# Designing an antibody Fv against HypA

Target, the hydrogenase maturation factor HypA from Enterobacteriaceae: MHELSLAFSVVELLEEQSKSQTFKRVTDVWIDIGALACIEPQALESGLRSASQGTLAQGARFHLRTQPASAWCFECQQPFSTPHHRGDCPRCGSHQIQVAKGDEMRLKEIAVE

Starting Fv: VH: QVQLVQSGAEVKKPGSSVKVSCKASGGDLRKLFLSWVRQAPGQGLEWMGWIIPKEGSTNYAQKFQGRVIITADESSNTAYMELNSLKSEDTAVYYCAKAMRSIRLDENGTPLIIIDIWGQGTMVTVSS VL: DIVLTQTPLSLPVSLGDQASISCRSSQSLDDEDEKSMFHWYLQKPGQSPKLLIYKLSIRASGVPDRFSGSGSGTDFTLKISRVEAEDLGVYFCSQDNETLTITFGAGTKLELK

Here is the predicted structure of the unmutated complex.
């Protein structure tokens, strides 16, 4: 499952951080999910709880936030915010757009002990 | 979980100094980010300053600049707050408190200074 | 220097009431990173203060879900959906700044009528 594989990758990153930053336990994790990342937040949260069992992140609170995507309109030569991968420029109606960001997941911050 | 255990109550005369201790129990002082906060009787909370014991860095509130000295002794696992030139308005409970330790993994990170554990407080009474 | 103005200074309630405590900041907090600098503490009678809500809306460990924090700009609110006897005490808002200094509000005393 896509979300479960991402959850294990998050736990691996937390383990790497523990070695470089010298901590033993993670109490909170903040994750930004791009609106276009094709990630179901509830599935990711469930996967994180599963993947974190028996690890330094067991019992941690996971704070997931959907981040809006931005796209560039080539006709207007301006960026715009969008919750969708596809669509028209809201200013001019053009199909000539490119998503600039909001298509990935980012591990933003952790609280540790 | 670390606990912060402070020294006992003190009675002082105006013009003297006080030094309050704060021992980290069940944890390593070098891993802490400590603040000192005071509360005059019936009043609110007033932040005095912080120390990062591992680095020896301090920052003091402007009101206390020049009168307060915050230090840490790694060998005794104890932090100290010294307040000089005491006045009657310095009568207060003095708390040491630690911030939640956080790590920003993006490029814009400033550490959190969210106070999550407080000492029991030390009453300092300044009277003639 | 940031100034936090709490209202009311005293809030008499009956058990079971909804309570709302306001805190106004002299410095606007507009994006999510800025709002993460806003926190609430509770000091019960005869006790040290304890963290109640941090990063605007996250309840500290052991804090019941009847507590909620919200706000943006200069106006922030702590709500208690049903006041219980253990909720009585003084509530302080706080705001960090970029130089890692802390400002506290003057406090709101939640007390029985």
């Amino acid at each position: 499952m896509h979300e479960l594989s991402l959850a294990f990758s998050v736990v691996e990153l937390l383990e790497e951080q523990s070695k470089s930053q010298t901590f033993k336990r993670v109490t909170d994790v903040w994750i930004d999910i791009g609106a276009l990342a094709c990630i179901e937040p509830q599935a990711l949260e469930s996967g994180l709880r599963s993947a974190s069992q028996g690890t330094l992140a067991q019992g941690a609170r996971f704070h997931l936030r959907t981040q809006p995507a931005s796209a560039w309109c080539f006709e207007c030569q301006q960026p715009f915010s969008t919750p969708h991968h596809r669509g028209d420029c809201p200013r001019c109606g053009s199909h000539q757009i490119q998503v600039a960001k909001g298509d990935e997941m980012r591990l933003k911050e952790i609280a540790v002990e | 979980q670390v606990q912060l255990v402070q020294s006992g109550a003190e009675v002082k005369k105006p013009g003297s100094s006080v030094k309050v201790s704060c021992k980290a129990s069940g944890g390593d002082l070098r891993k802490l980010f400590l603040s000192w906060v005071r509360q005059a009787p019936g009043q609110g909370l007033e932040w005095m300053g912080w120390i990062i014991p591992k680095e020896g860095s301090t920052n003091y509130a402007q009101k206390f600049q020049g009168r307060v000295i915050i230090t840490a002794d790694e060998s005794s696992n104890t932090a100290y707050m010294e307040l000089n030139s005491l006045k009657s308005e310095d009568t207060a409970v003095y708390y040491c408190a630690k911030a939640m330790r956080s790590i920003r993994l993006d490029e814009n990170g400033t550490p959190l200074i969210i106070i999550d554990i407080w000492g029991q407080g030390t009453m300092v009474t300044v009277s003639s | 220097d940031i100034v936090l103005t709490q209202t009311p200074l005293s809030l008499p309630v009956s058990l079971g009431d909804q309570a709302s405590i306001s805190c106004r900041s002299s410095q606007s907090l507009d994006d999510e990173d800025e709002k993460s600098m806003f926190h609430w503490y509770l000091q019960k009678p005869g006790q040290s203060p304890k963290l109640l809500i941090y990063k605007l809306s996250i309840r500290a460990s052991g804090v019941p879900d009847r507590f909620s924090g919200s706000g943006s700009g200069t106006d922030f609110t702590l709500k208690i959906s049903r006041v219980e006897a253990e909720d009585l005490g003084v509530y302080f808002c706080s705001q960090d700044n970029e130089t890692l200094t802390i400002t506290f509000g003057a406090g709101t005393k939640l007390e029985l009528k």

The site on HypA comprised a strand running from Leu107 to Val112, a helix and loop bearing Gln17, Gln21, Thr22 and Phe23, and a strand surface bearing Asp28, Trp30, Arg61, His63 and Arg65. Antibody residues carry the prefix H: (heavy) or L: (light) and are numbered sequentially along each chain. Residues without a prefix belong to HypA.

All structures and outcomes here were computed, and none was measured at the bench. Each mutant was made from the best design so far, called the template, and compared with it.

## CDR-H1 and CDR-H3 along the helix and strand

The first mutant changed H:Leu32 to Asn in CDR-H1, where the leucine had no stable contact with HypA. The substitution was predicted to strengthen binding, and this mutant became the template. The asparagine made no stable contact either. Elsewhere, H:Lys31 gained a hydrogen bond to the Gln21 backbone, H:Asp106 gained a backbone-to-backbone bond with Lys108, and H:Met100 stopped packing against Ala111. The benefit was probably indirect, perhaps arising from how the loops settled.

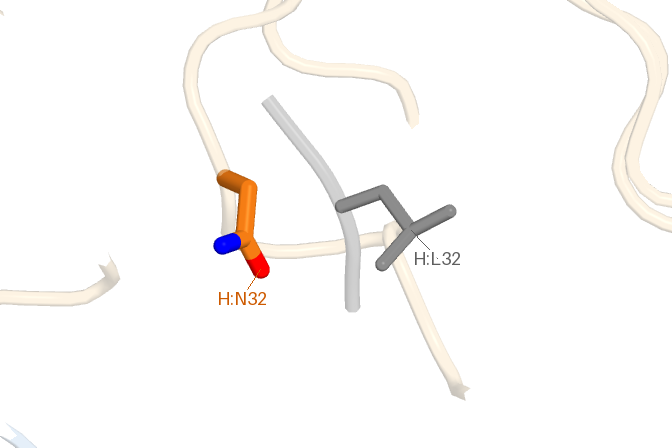
H:Leu32 to Asn, with the old side chain in gray and the new in orange; target residues, blue in the close-ups, are too distant to appear here. Each close-up shows one of several predicted models, with close polar atoms joined by dashes; the text counts only contacts that most of the models share.

In CDR-H3, H:Arg104 to Glu replaced a side chain that rested against Glu109 and formed a salt bridge with it, while lying near the positive charge of Lys108. Predicted binding weakened, and the template was kept. The glutamate still touched Glu109, but a pair of opposite charges had become a pair of acids. That likely outweighed any relief from removing a positive charge beside Lys108.

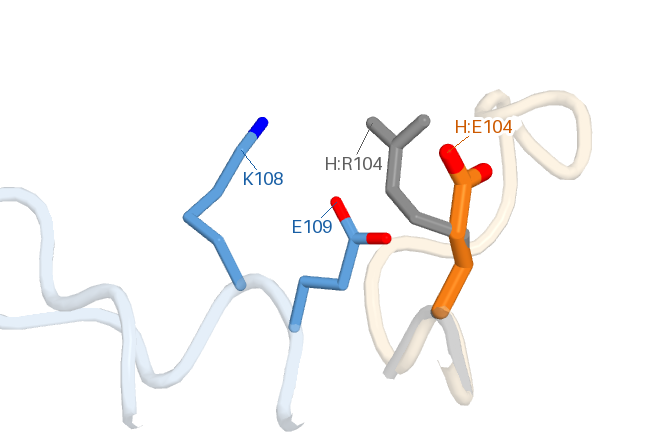
H:Arg104 to Glu, beside the target's Lys108 and Glu109.

H:Leu105 to Met altered a residue that packed against Gln17 and Leu107 and shared a backbone hydrogen bond with Lys108. Binding was predicted to stay about the same, so leucine remained. Methionine preserved those contacts and also packed against Lys108 and Ile110, while the H:Asp106 backbone bond to Lys108 and a hydrogen bond from L:Tyr54 to Arg61 disappeared. Either hydrophobic side chain seemed to fill this spot adequately.

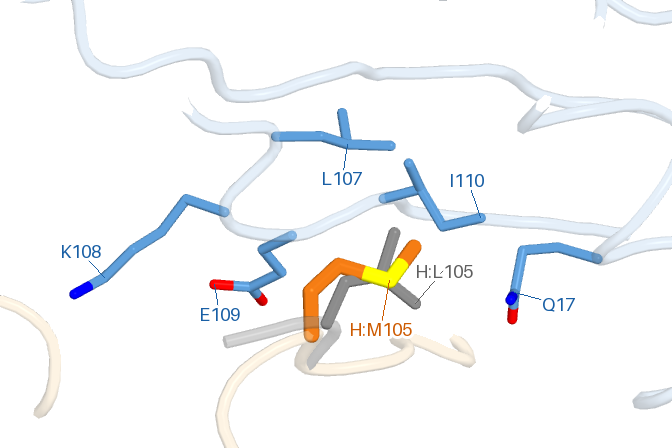
H:Leu105 to Met, with the target's Gln17 and Leu107 through Ile110.

Back in CDR-H1, H:Lys31 to Asn exchanged the lysine that hydrogen-bonded to the Gln21 backbone. This made little difference to predicted binding and was not carried forward. The shorter asparagine had no lasting contact with HypA. The lysine's bond therefore appeared dispensable, and was unlikely to explain the earlier gain from H:Asn32 by itself.

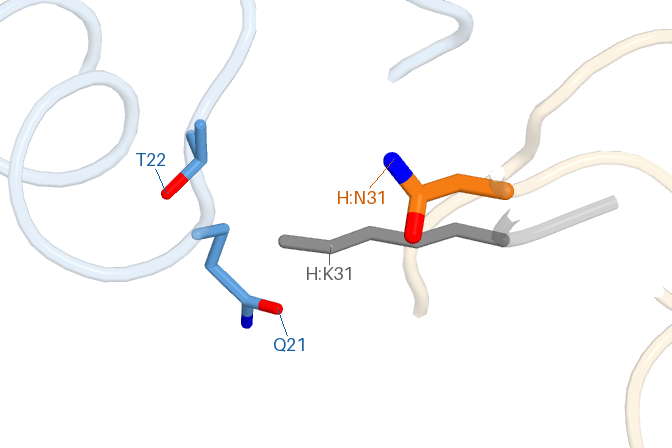
H:Lys31 to Asn, near the target's Gln21 and Thr22.

H:Ile103 to Val concerned a CDR-H3 residue nestled among Gln21, Phe23, Ile110 and Val112, with its backbone hydrogen-bonded to that of Ile110. The change was predicted to weaken binding and was set aside. Valine kept all the same partners, and H:Leu112 gained packing against Glu109. Being one carbon smaller, valine probably filled this largely hydrophobic patch less snugly.

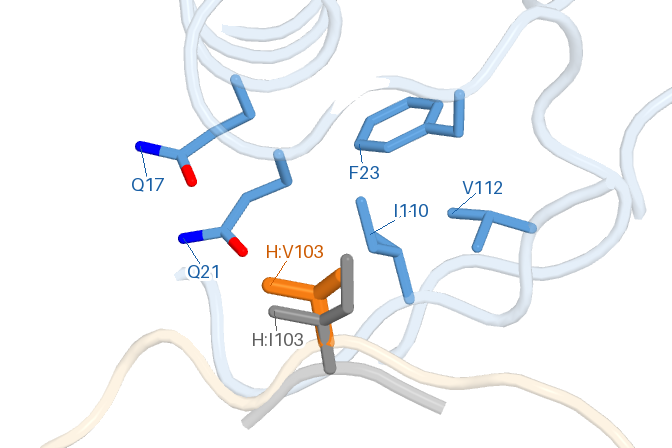
H:Ile103 to Val, among the target's Gln17, Gln21, Phe23, Ile110 and Val112.

The next substitution was H:Arg101 to Pro. The arginine hydrogen-bonded to the backbones of Gln21 and Thr22, and met Val112 through both packing and a backbone-to-backbone bond. Predicted binding fell sharply, and the template stood. The mutant could not be placed on HypA with confidence, so its contacts were unknown. Losing the arginine's hydrogen bonds was a plausible cause, possibly compounded by proline's rigid backbone.

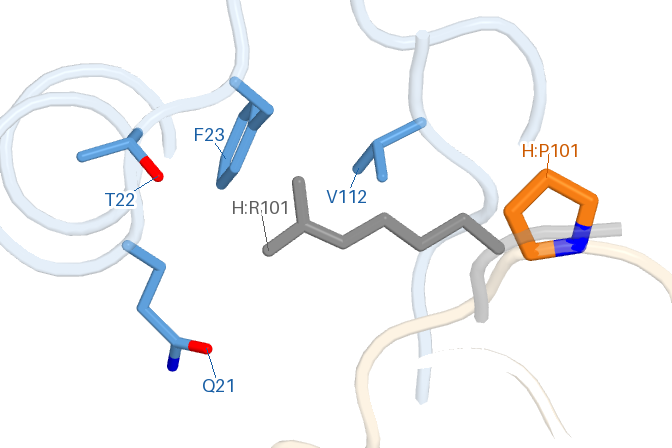
H:Arg101 to Pro, with the target's Gln21, Thr22, Phe23 and Val112.

## The light chain around Trp30

L:Tyr54 to Arg changed a framework residue that lay against Trp30 and hydrogen-bonded to Asp28 and Arg61. It was predicted to weaken binding greatly and was dropped. No reliable bound arrangement emerged, leaving the reason uncertain. Arginine may have been a poor substitute for an aromatic ring against Trp30, and it would have brought a positive charge near Arg61.

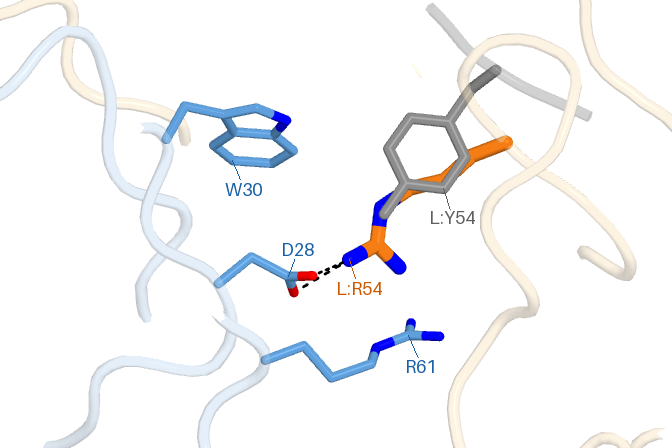
L:Tyr54 to Arg, beside the target's Asp28, Trp30 and Arg61.

L:Tyr54 to Trp started from the same tyrosine and its contacts with Asp28, Trp30 and Arg61. Here the prediction was for essentially unchanged binding, and tyrosine stayed. Tryptophan packed against Asp28 and Trp30 without the tyrosine's hydrogen bonds. Together with the arginine mutant, this suggested that aromatic packing was the main requirement, although the larger ring may also have compensated for the missing bonds.

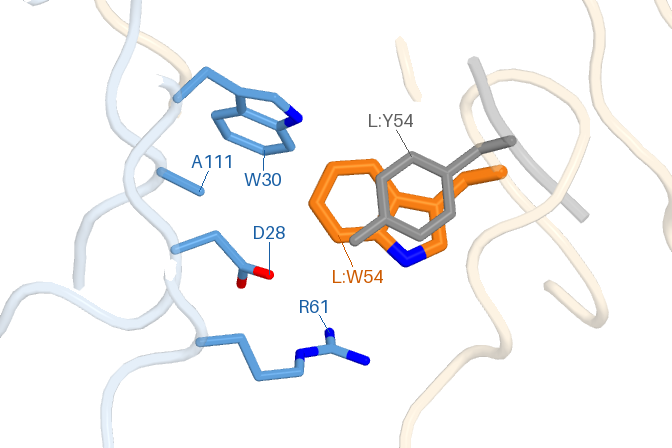
L:Tyr54 to Trp, with the target's Asp28, Trp30, Arg61 and Ala111.

## CDR-H3 and the surrounding loops

H:Leu112 to Asn replaced a CDR-H3 leucine that only grazed Glu109. Predicted binding strengthened, making this mutant, with both H:Asn32 and H:Asn112, the new template. The asparagine likewise just brushed Glu109, and a salt bridge between H:Asp106 and Lys108 was lost, so the contacts did not explain the gain. A small polar side chain may simply have suited the edge of the interface better.

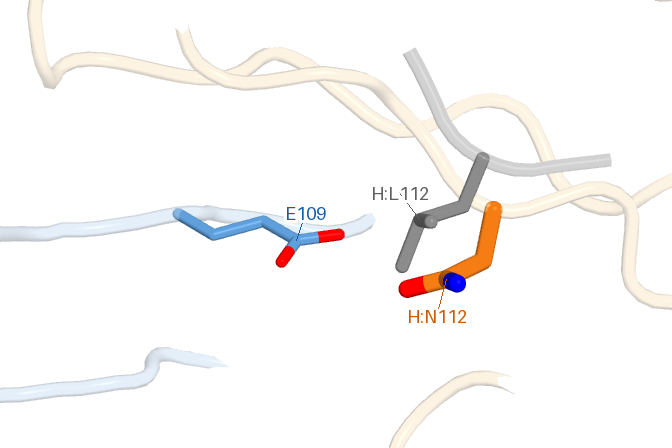
H:Leu112 to Asn, near the target's Glu109.

On this template, H:Arg101 to Pro was tried again, with the arginine still engaging Gln21, Thr22 and Val112. The substitution was predicted to weaken binding severely and was discarded. This time the contacts could be read: proline retained a backbone bond with Val112, but lost the packing there and the bonds to Gln21 and Thr22. Hydrogen bonds from H:Lys31 to Gln21 and from L:Tyr54 to Asp28 also vanished. H:Asp106 regained its salt bridge with Lys108, and new hydrogen bonds linked H:Asn112 to Glu109 and the L:Glu32 backbone to Arg65. These apparently could not make up for the arginine.

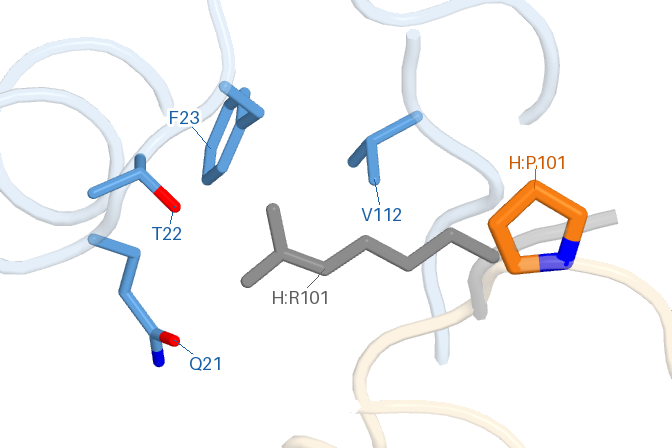
H:Arg101 to Pro, set against the target's Gln21, Thr22, Phe23 and Val112.

In CDR-L1, L:Lys35 to Arg swapped out a lysine that had no consistent partner on HypA. Predicted binding held level, and the template was unchanged. Arginine found no partner either, as might be expected when a charge is conserved away from the contact surface.

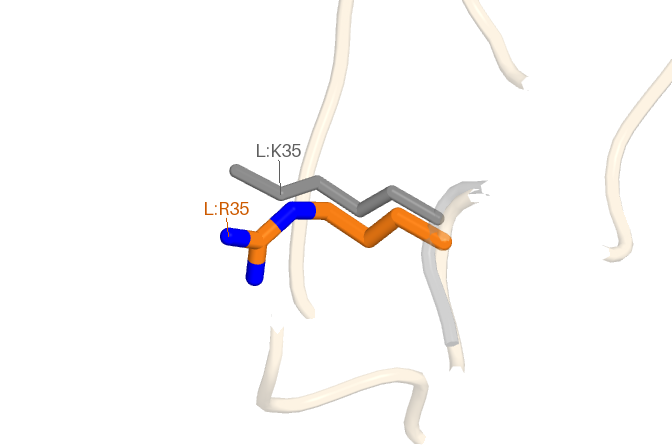
L:Lys35 to Arg, with no target residue near enough to be drawn.

H:Arg101 to Gly returned to the arginine that bridged Val112 and the backbones of Gln21 and Thr22. Binding was predicted to be far weaker, so arginine was retained. Glycine kept only the backbone bond with Val112. As with proline, H:Lys31 lost its bond to Gln21, while H:Asp106 formed a salt bridge with Lys108 and H:Asn112 a hydrogen bond with Glu109. Since flexible glycine and rigid proline both fared badly, the missing arginine side chain was the likeliest common cause.

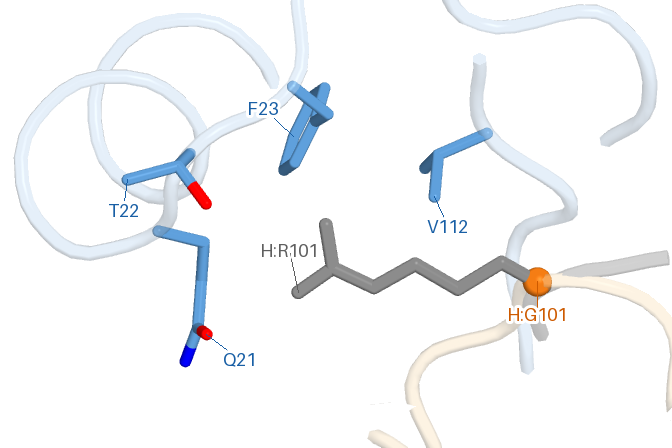
H:Arg101 to Gly, with the target's Gln21, Thr22, Phe23 and Val112.

H:Glu55 to Lys reversed a charge in CDR-H2, where the glutamate made no persistent contact with HypA. The reversal neither strengthened nor weakened predicted binding appreciably, and was not adopted. Lysine also failed to make a lasting contact, suggesting that the position lay too far away for its charge to matter.

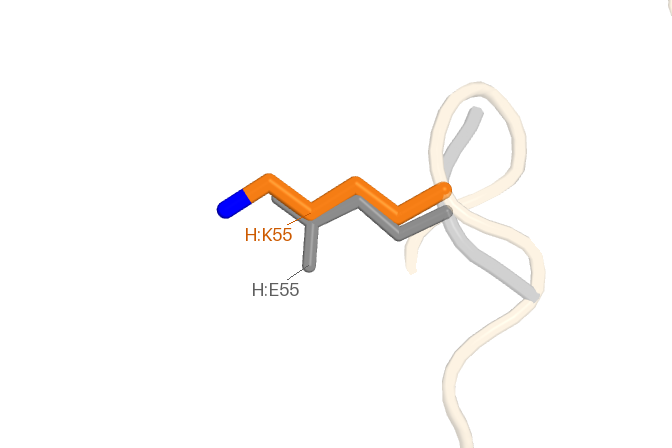
H:Glu55 to Lys, with no target residue close enough to show.

H:Ser102 to Val changed a CDR-H3 serine that touched Glu109 and hydrogen-bonded to it. Predicted binding was much as before, and serine stayed in the template. Valine kept the packing but had no hydroxyl for the bond. The loss may have been cheap because Glu109 also had salt bridges with H:Arg104 and L:Lys55.

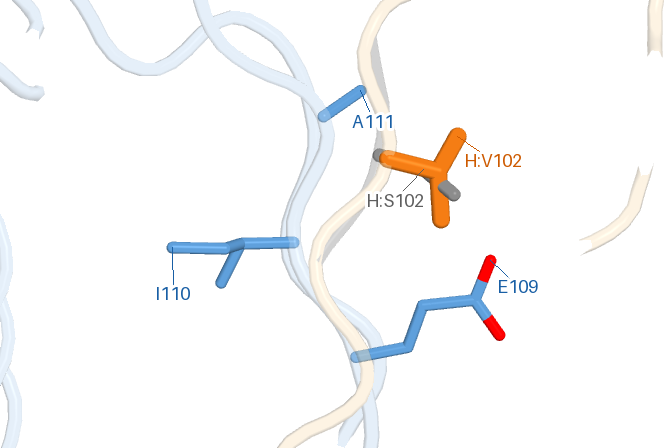
H:Ser102 to Val, alongside the target's Glu109, Ile110 and Ala111.

H:Leu105 to Met was then repeated with H:Asn112 present, the leucine still lying against Gln17 and Leu107 and backbone-bonded to Lys108. Once more, no real change in binding was predicted, and leucine was kept. Methionine again added packing against Lys108 and Ile110, while H:Asp106 lost both its backbone bond and its packing with Lys108. The gains and losses may have roughly cancelled.

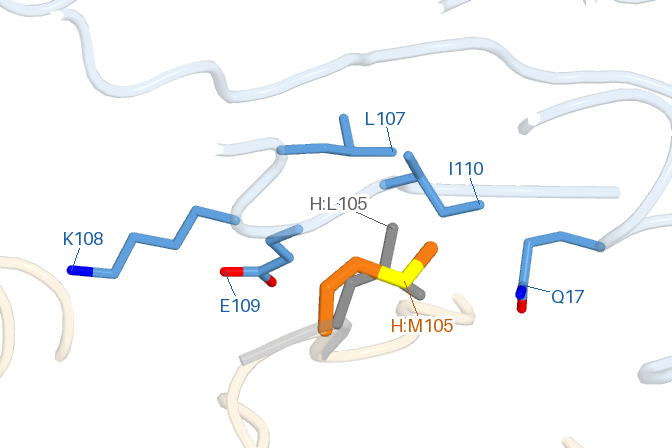
H:Leu105 to Met, beside the target's Gln17, Leu107, Lys108, Glu109 and Ile110.

## The interface as a whole

The best design carried H:Leu32 to Asn and H:Leu112 to Asn, which together were predicted to strengthen binding greatly over the starting Fv.

Final Fv: VH: QVQLVQSGAEVKKPGSSVKVSCKASGGDLRKNFLSWVRQAPGQGLEWMGWIIPKEGSTNYAQKFQGRVIITADESSNTAYMELNSLKSEDTAVYYCAKAMRSIRLDENGTPNIIIDIWGQGTMVTVSS VL: DIVLTQTPLSLPVSLGDQASISCRSSQSLDDEDEKSMFHWYLQKPGQSPKLLIYKLSIRASGVPDRFSGSGSGTDFTLKISRVEAEDLGVYFCSQDNETLTITFGAGTKLELK

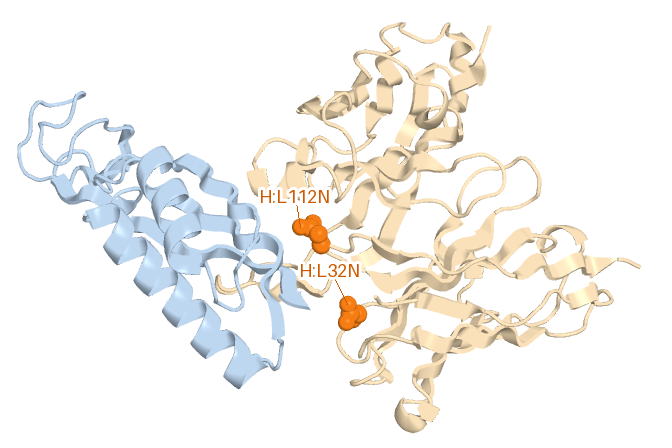
The final complex, with HypA in pale blue, the Fv in pale orange and the side chains that differ from the start as orange spheres.

The predictions favored a CDR-H3 that paired its backbone with HypA's strand at Lys108, Ile110 and Val112. Along that loop, they called for arginine at H:101 to reach the Gln21 and Thr22 backbones, isoleucine at H:103 to fill the patch by Phe23, and arginine at H:104 to pair with Glu109. Leucine or methionine served at H:105, and serine or valine at H:102.

In the light chain, they favored an aromatic ring at L:54 against Trp30. L:Lys55 and L:Ile58 also covered that tryptophan, and L:Asp33 formed a salt bridge with Lys108, though these positions were never varied. At H:32 and H:112, which had little or no direct contact, asparagine was preferred to leucine for reasons the contacts left open. The changes to avoid, by these predictions, were proline or glycine at H:101, a smaller side chain at H:103, an acid at H:104 and arginine at L:54.